Designing a minibinder against MsrB

The surface covered by this binder is made of several loops and the strands beside them, and it mixes aromatic, sulfur-containing and charged side chains. It belongs to peptide methionine sulfoxide reductase MsrB from Gammaproteobacteria, an enzyme that repairs oxidized methionine.

Target sequence: MSKDGWKGPLSEAAEAVTQQGATERPFSGQYLYEEGQGTYHCVVCGQALFLSDSKFDAGCGWPSFFEAASPGAIRYLQDNSHGMVRVEIRCSQCDAHLGHVFDDGPAPTHKRYCLNSVAMDFEPA

The starting design is a helical minibinder of 91 residues: QKLLKYKNAIKAIEKAEKEIKEDPEKYGLDEEKVAKVMKVLRAMLKILKENEPDESAYNDVMDLMMDFSGLSNSKELGKIFMEIIDAFFEE

The predicted pose of the binder on its target:
Amino acid sequence: MSKDGWKGPLSEAAEAVTQQGATERPFSGQYLYEEGQGTYHCVVCGQALFLSDSKFDAGCGWPSFFEAASPGAIRYLQDNSHGMVRVEIRCSQCDAHLGHVFDDGPAPTHKRYCLNSVAMDFEPA
Amino acid sequence: QKLLKYKNAIKAIEKAEKEIKEDPEKYGLDEEKVAKVMKVLRAMLKILKENEPDESAYNDVMDLMMDFSGLSNSKELGKIFMEIIDAFFEE
């Protein structure tokens, strides 16, 4: 059954991503091409996760950021599935699955935080 | 049956592996990035070939698409990426 997020029931897709670790289909997310100024909040608990200032076009089919909104916003877990070494990212407050982070991003951080749109709720400035 | 449903995705990934290995620079990939792409493509093939087709195998492959899609902004790599997705979803 659906789980509640900070602004009401989670969609089936948001629940699958945040609670079960699913990944949304590439190029399908509502925030992939979002260019407005504002804050991306955890869809479950409402914690600020990313600011629009760090959003960039990675060409990868998912919304991408080069740094978190604050140093403590993101929980990092090593993911060794499939013979790969990957780093899963979760909301530090509620442990919702968000996506993965990679080292192929742009300056200044050289990080690419790759997010599922359904895990976030965008608040325009 | 589920295995036959993924047949086109397997073919698309095998084609991608061959094309990228033959001319990595066409896809904007240096030697290190080619190695990363090959590892990801082979992981996807292993999942699809060694497991009964199910929602879990499908989700694992989609998740691995994140790993290589940010390695190059080349249009040619983007085309390969979309060909794999299209083969996978249209079947």

All structures and binding outcomes here are computer predictions, not measurements. Each step makes one or more swaps in the binder and is compared with the running best.

Step 1 puts serine in place of Asn59, glycine in place of Ser69 and tyrosine in place of Phe81. Computed binding goes up, and all three stay. On helix 4, Phe81 lay against the target's Pro26, Phe27 and Trp62; tyrosine keeps Phe27, adds Cys60 and hydrogen-bonds to the Cys60 backbone. Ser59 and Gly69 only graze the target. The hydroxyl plausibly helps, but credit cannot be divided.

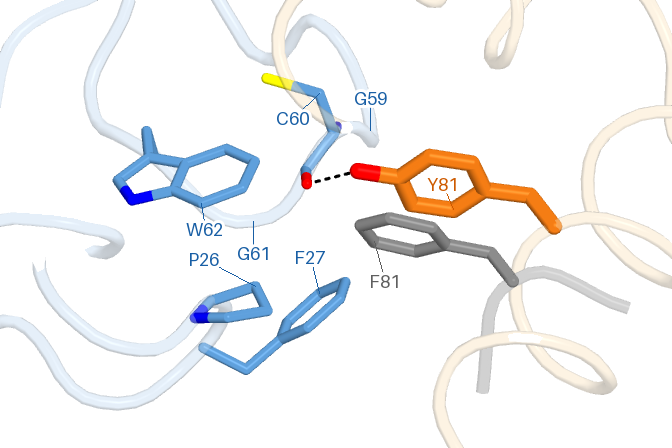
Tyrosine (orange) in place of Phe81 (gray), with target residues in blue, including Phe27, Cys60 and Trp62. The close-ups each come from a single predicted structure, whose polar contacts are dashed; the discussion ignores those that don't recur across predictions.

Step 2, isoleucine in place of Leu71 on helix 3, is predicted to weaken binding. Leucine rested on the target's Gly59 and Cys60, whereas isoleucine just brushes Asp104. Branching nearer the backbone may fit poorly here. Leucine stays.

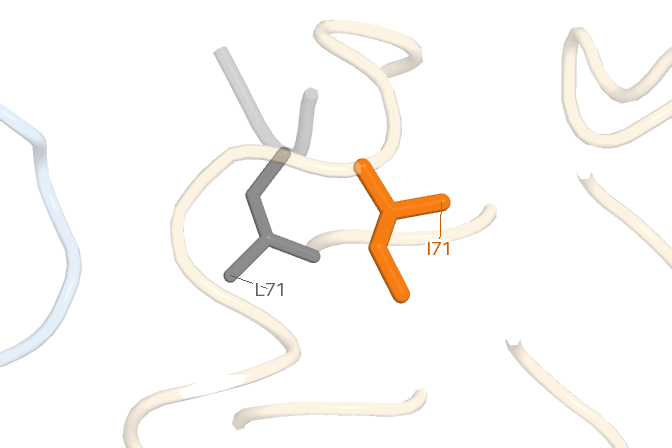
Isoleucine in place of Leu71, with the old binder overlaid on the new pose and no target residue near enough to draw.

Step 3 tries asparagine in place of Tyr81 and phenylalanine in place of Met82. The pair is predicted to be deleterious and is dropped. Phenylalanine meets the target's Phe27 as methionine did, but the short asparagine loses all of tyrosine's contacts, the likelier cost.

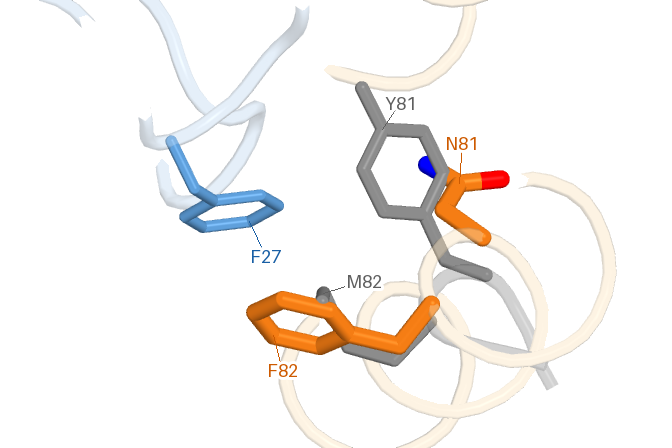
Asparagine in place of Tyr81 and phenylalanine in place of Met82 near the target's Phe27, with the old binder overlaid on the new pose.

Step 4, alanine in place of Met62, is predicted to boost binding and is kept. Methionine touched the target's Pro26, while alanine sits against Thr23. The binder's Glu55 and Tyr58 now engage the target's Arg25, and Ser59 hydrogen-bonds to the Thr23 backbone. Although some contacts elsewhere lapse, less bulk seems to let helix 3 settle against this loop.

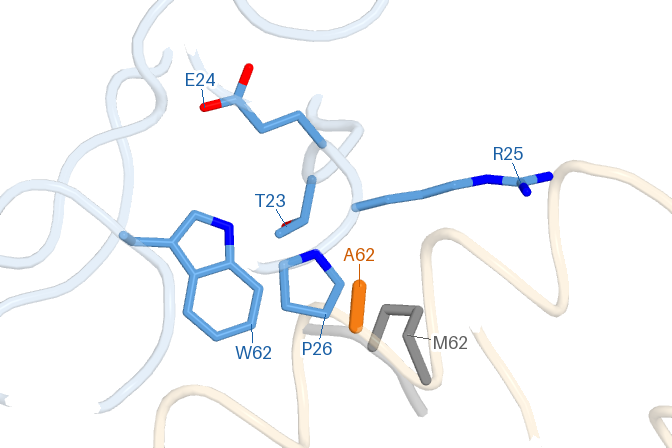
Alanine in place of Met62, beside the target's Thr23, Arg25 and Pro26.

Step 5 brings arginine in place of Lys39, alanine in place of Ser59 and phenylalanine in place of Met66. Computed binding goes down sharply, so none is kept. Positions 39 and 59 lose their hydrogen bonds to the backbone of the target's Gly83 and Thr23. Phenylalanine retains methionine's contacts and adds the target's Gly99, though a rigid ring may crowd this pocket. Any of the three could be responsible.

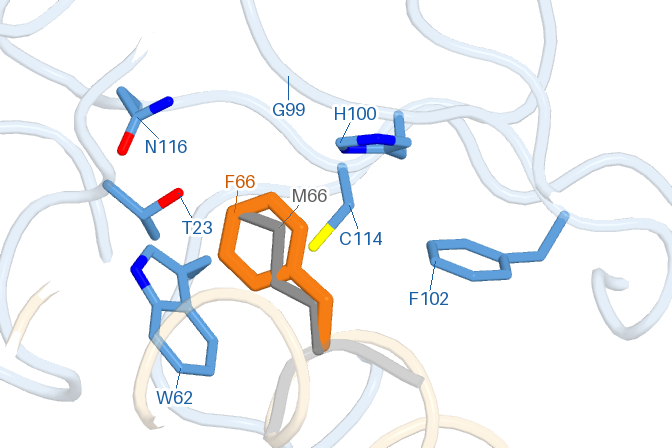
Phenylalanine in place of Met66, among the target's Trp62, Gly99, Phe102 and Cys114.

Step 6 combines tryptophan in place of Glu55, methionine in place of Asp67 and valine in place of Met82. The set is predicted to be neutral and is not adopted. Salt bridges from positions 55 and 67 to the target's Arg25 and Arg86 vanish, as does the contact from position 82 to Phe27. New packing of Met67 on the target's Met84 may compensate.

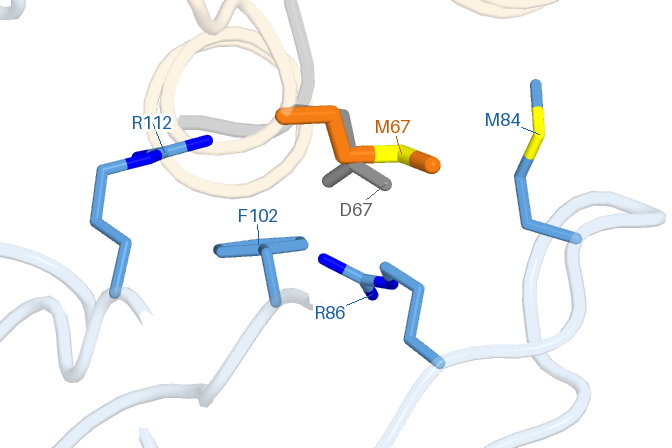
Methionine in place of Asp67, near the target's Met84, Arg86 and Phe102.

Step 7, isoleucine in place of Met66, is predicted to diminish binding. Isoleucine still meets the target's Trp62, Phe102 and Cys114 but misses Thr23. A flexible, unbranched chain apparently fits this pocket better, and methionine stays.

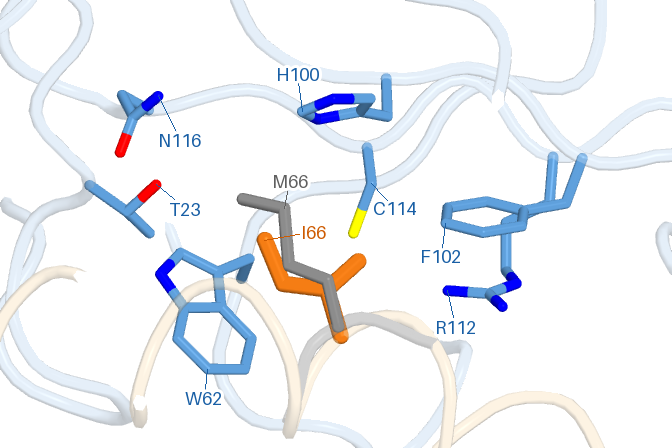
Isoleucine in place of Met66, among the target's Thr23, Trp62, Phe102 and Cys114.

With serine in place of Leu64 and leucine in place of Asp67, step 8 sees computed binding go down. Serine gives up leucine's packing on the target's His82 and Met84, and both Asp63 and position 67 of the binder lose their salt bridges to Arg86. Leaving that arginine without an acidic partner may be costly. Both swaps are discarded.

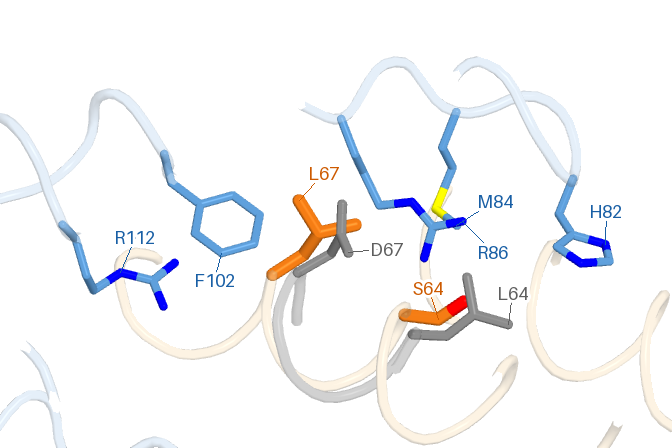
Serine in place of Leu64 and leucine in place of Asp67, near the target's His82, Met84 and Arg86.

Step 9 introduces tryptophan in place of Leu64 and lysine in place of Asn73. Together they are predicted to strengthen binding and join the running best. The broad indole keeps leucine's contacts with the target's His82 and Met84 and extends to Arg86. In a binder loop, lysine hydrogen-bonds to the backbone of the target's Asp104, where asparagine had no lasting contact.

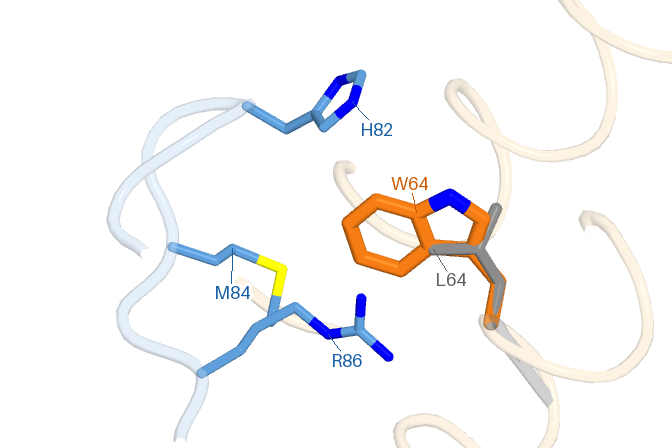
Tryptophan in place of Leu64, beside the target's His82, Met84 and Arg86.

In step 10, with arginine in place of Lys73 and valine in place of Met82, computed binding goes down. Arginine keeps the charge but loses the bond to the target's Asp104, and valine falls short of Phe27. Either loss could matter, and neither swap is kept.

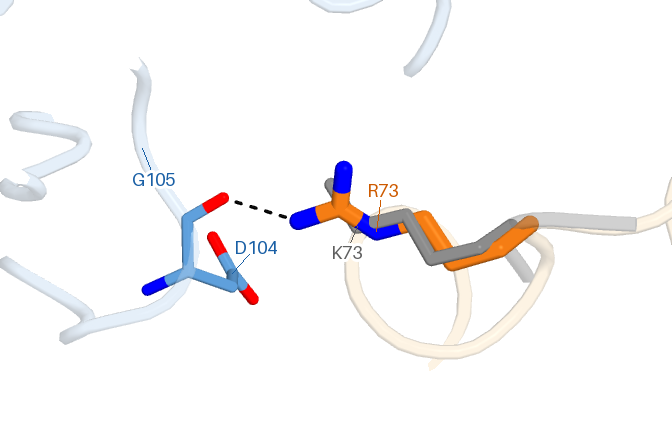
Arginine in place of Lys73, near the target's Asp104 and Gly105.

Step 11, glutamate in place of Lys39 on helix 2, is predicted to be strongly deleterious. Packing on the target's Met84 survives, but a carboxylate cannot replace lysine as a hydrogen-bond donor to the Gly83 backbone. The reversed charge may add to the penalty. Lysine stays.

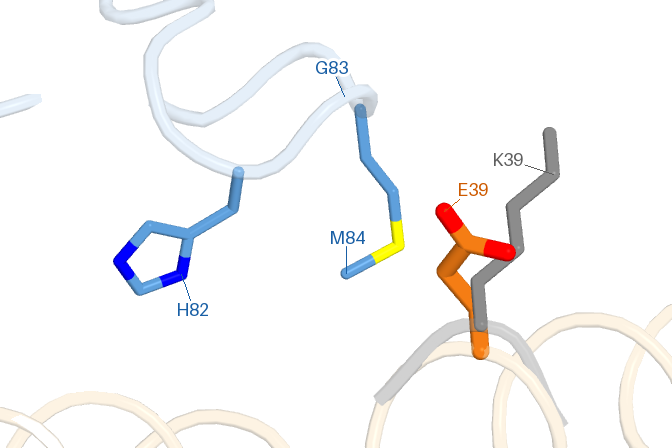
Glutamate in place of Lys39, beside the target's Gly83 and Met84.

Step 12 tries leucine in place of Tyr58, leucine in place of Trp64 and alanine in place of Ser74. The trio is predicted to weaken binding and is set aside. Position 58 still meets the target's Arg25, and position 74 stays out of contact. The likelier costs are that Leu64 misses the target's Arg86 and Lys39 loses its bond to Gly83.

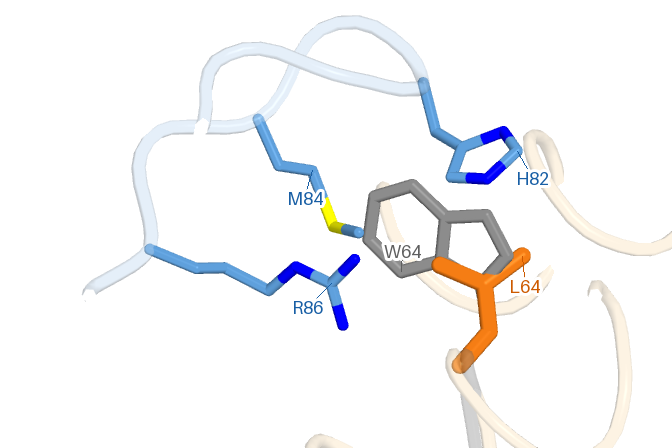
Leucine in place of Trp64, near the target's His82, Met84 and Arg86.

For step 13, histidine in place of Trp64, computed binding goes down. Histidine gains a hydrogen bond to the target's His82 but leaves Met84 and Arg86. This lone swap suggests that broad coverage is worth more here than a polar bond, and tryptophan remains.

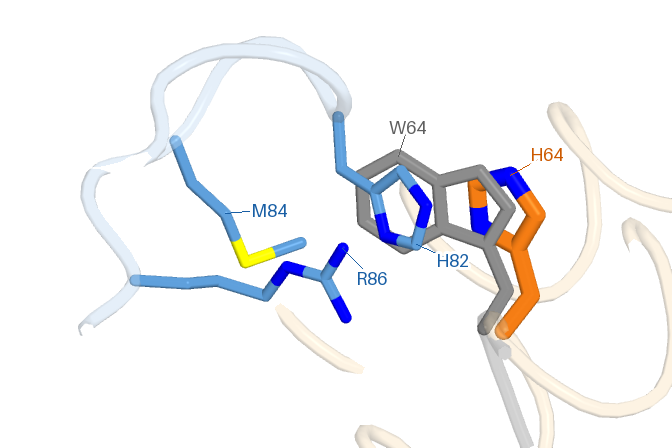
Histidine in place of Trp64, with the target's His82, Met84 and Arg86.

Step 14 pairs tyrosine in place of Lys39 with phenylalanine in place of Trp64. This is predicted to diminish binding and is not retained. Tyrosine keeps the bond to the target's Gly83 and adds one to the His82 backbone, but lacks lysine's charge, while phenylalanine stops short of Arg86. Extra contacts at one position do not guarantee an overall gain.

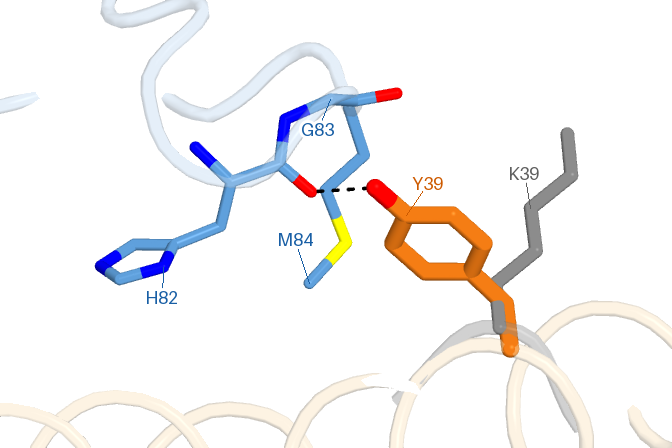
Tyrosine in place of Lys39, beside the target's His82, Gly83 and Met84.

Step 15, glycine in place of Met66 and alanine in place of Tyr81, is predicted to weaken binding severely, and both are rejected. The swaps remove the side chains that filled the target's Trp62 pocket and bonded to its Cys60. The binder can no longer be placed reliably, so new contacts cannot be read.

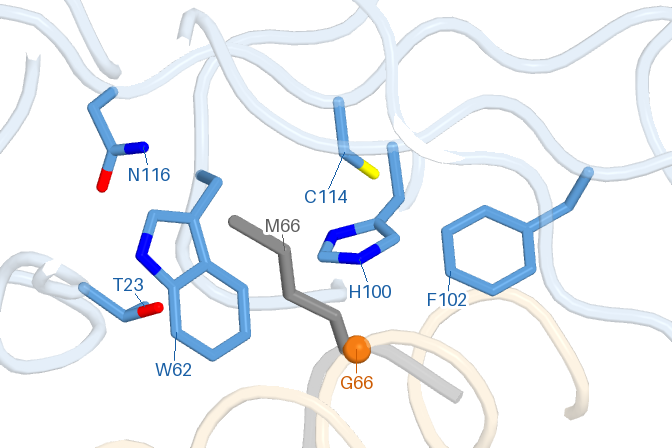
Glycine in place of Met66, with the target's Trp62, Phe102 and Cys114.

Step 16 puts leucine in place of Lys36 and histidine in place of Gly70. Computed binding goes down steeply, and both are dropped. Where the old residues made glancing contact, leucine now lies on the target's Met84 and histidine hydrogen-bonds to Asp104. Trp64, however, loses the target's Arg86. These contacts do not readily explain so large a fall.

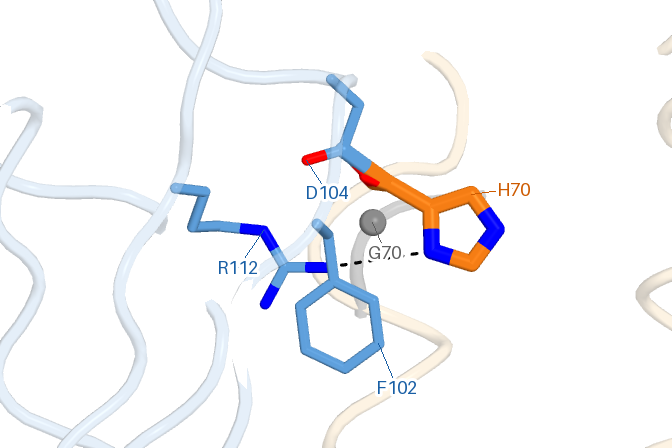
Histidine in place of Gly70, near the target's Phe102, Asp104 and Arg112.

Step 17 brings valine in place of Ala57 and histidine in place of Gly78. The pair is predicted to be beneficial and is carried forward. Neither old residue had a lasting target contact, nor does valine, and histidine only skims the target's Gly59. The contacts leave the gain unexplained, though replacing glycine might steady helix 4.

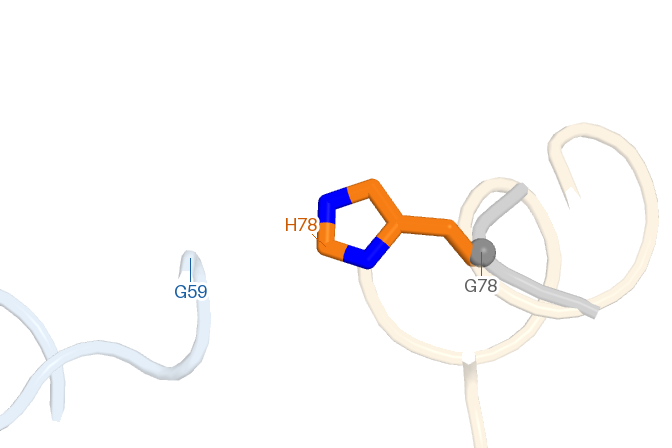
Histidine in place of Gly78, near the target's Gly59.

Step 18 tries alanine in place of Val40, leucine in place of Trp64 and isoleucine in place of Leu71. Computed binding goes down, and the running best stands. Alanine largely gives up valine's packing on the target's Met84, leucine misses Arg86, and position 71 remains marginal. The binder's Lys73 also loses its bond to Asp104, so several losses may contribute.

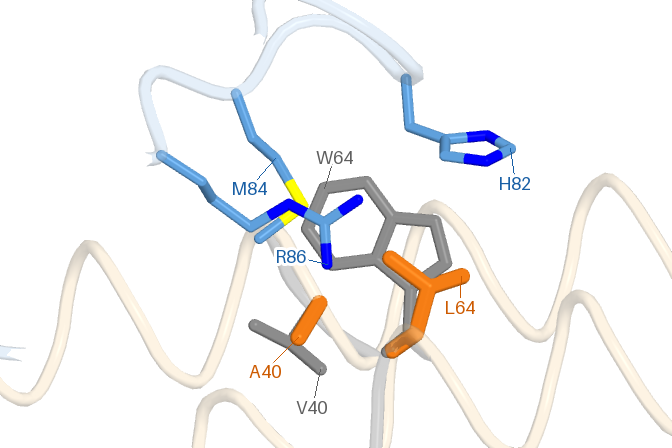
Leucine in place of Trp64 and alanine in place of Val40, near the target's His82, Met84 and Arg86.

The best design overall comes from step 17 and carries Val57, Ser59, Ala62, Trp64, Gly69, Lys73, His78 and Tyr81. Its interface is confidently modelled, and its predicted binding is far stronger than at the start.

Final sequence: QKLLKYKNAIKAIEKAEKEIKEDPEKYGLDEEKVAKVMKVLRAMLKILKENEPDESVYSDVADWMMDFGGLSKSKELHKIYMEIIDAFFEE

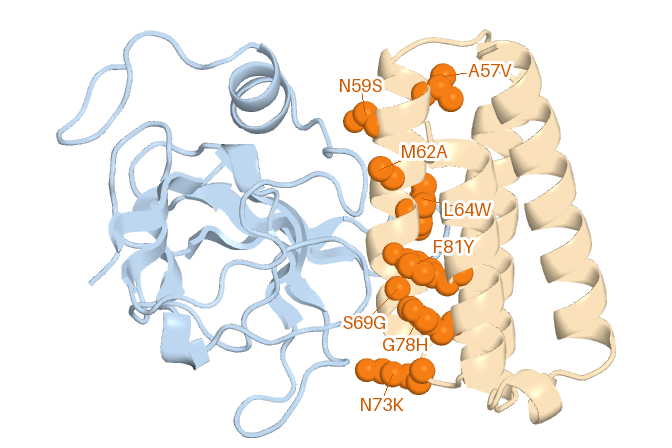
The final complex, with the target pale blue, the binder pale orange and side chains that differ from the start as orange spheres.

Against this target, the predictions favor an interface centered on helix 3: flexible methionine at 66 among the target's Trp62, Phe102 and Cys114, broad tryptophan at 64 across His82, Met84 and Arg86, and small alanine at 62 against Thr23. Acidic residues at 63 and 67 pair with the target's Arg86, though designs without the second bridge can hold level.

Around this core, the predictions favor side chains that hydrogen-bond to the target's backbone: most clearly lysine at 39 to Gly83 and, on evidence from combined swaps, serine at 59 to Thr23, lysine at 73 to Asp104 and tyrosine at 81 to Cys60. They disfavor an acid at 39, isoleucine at 66 or 71, and smaller side chains at 64, along with combinations that shorten residue 81 or leave the target's Arg86 without a salt bridge.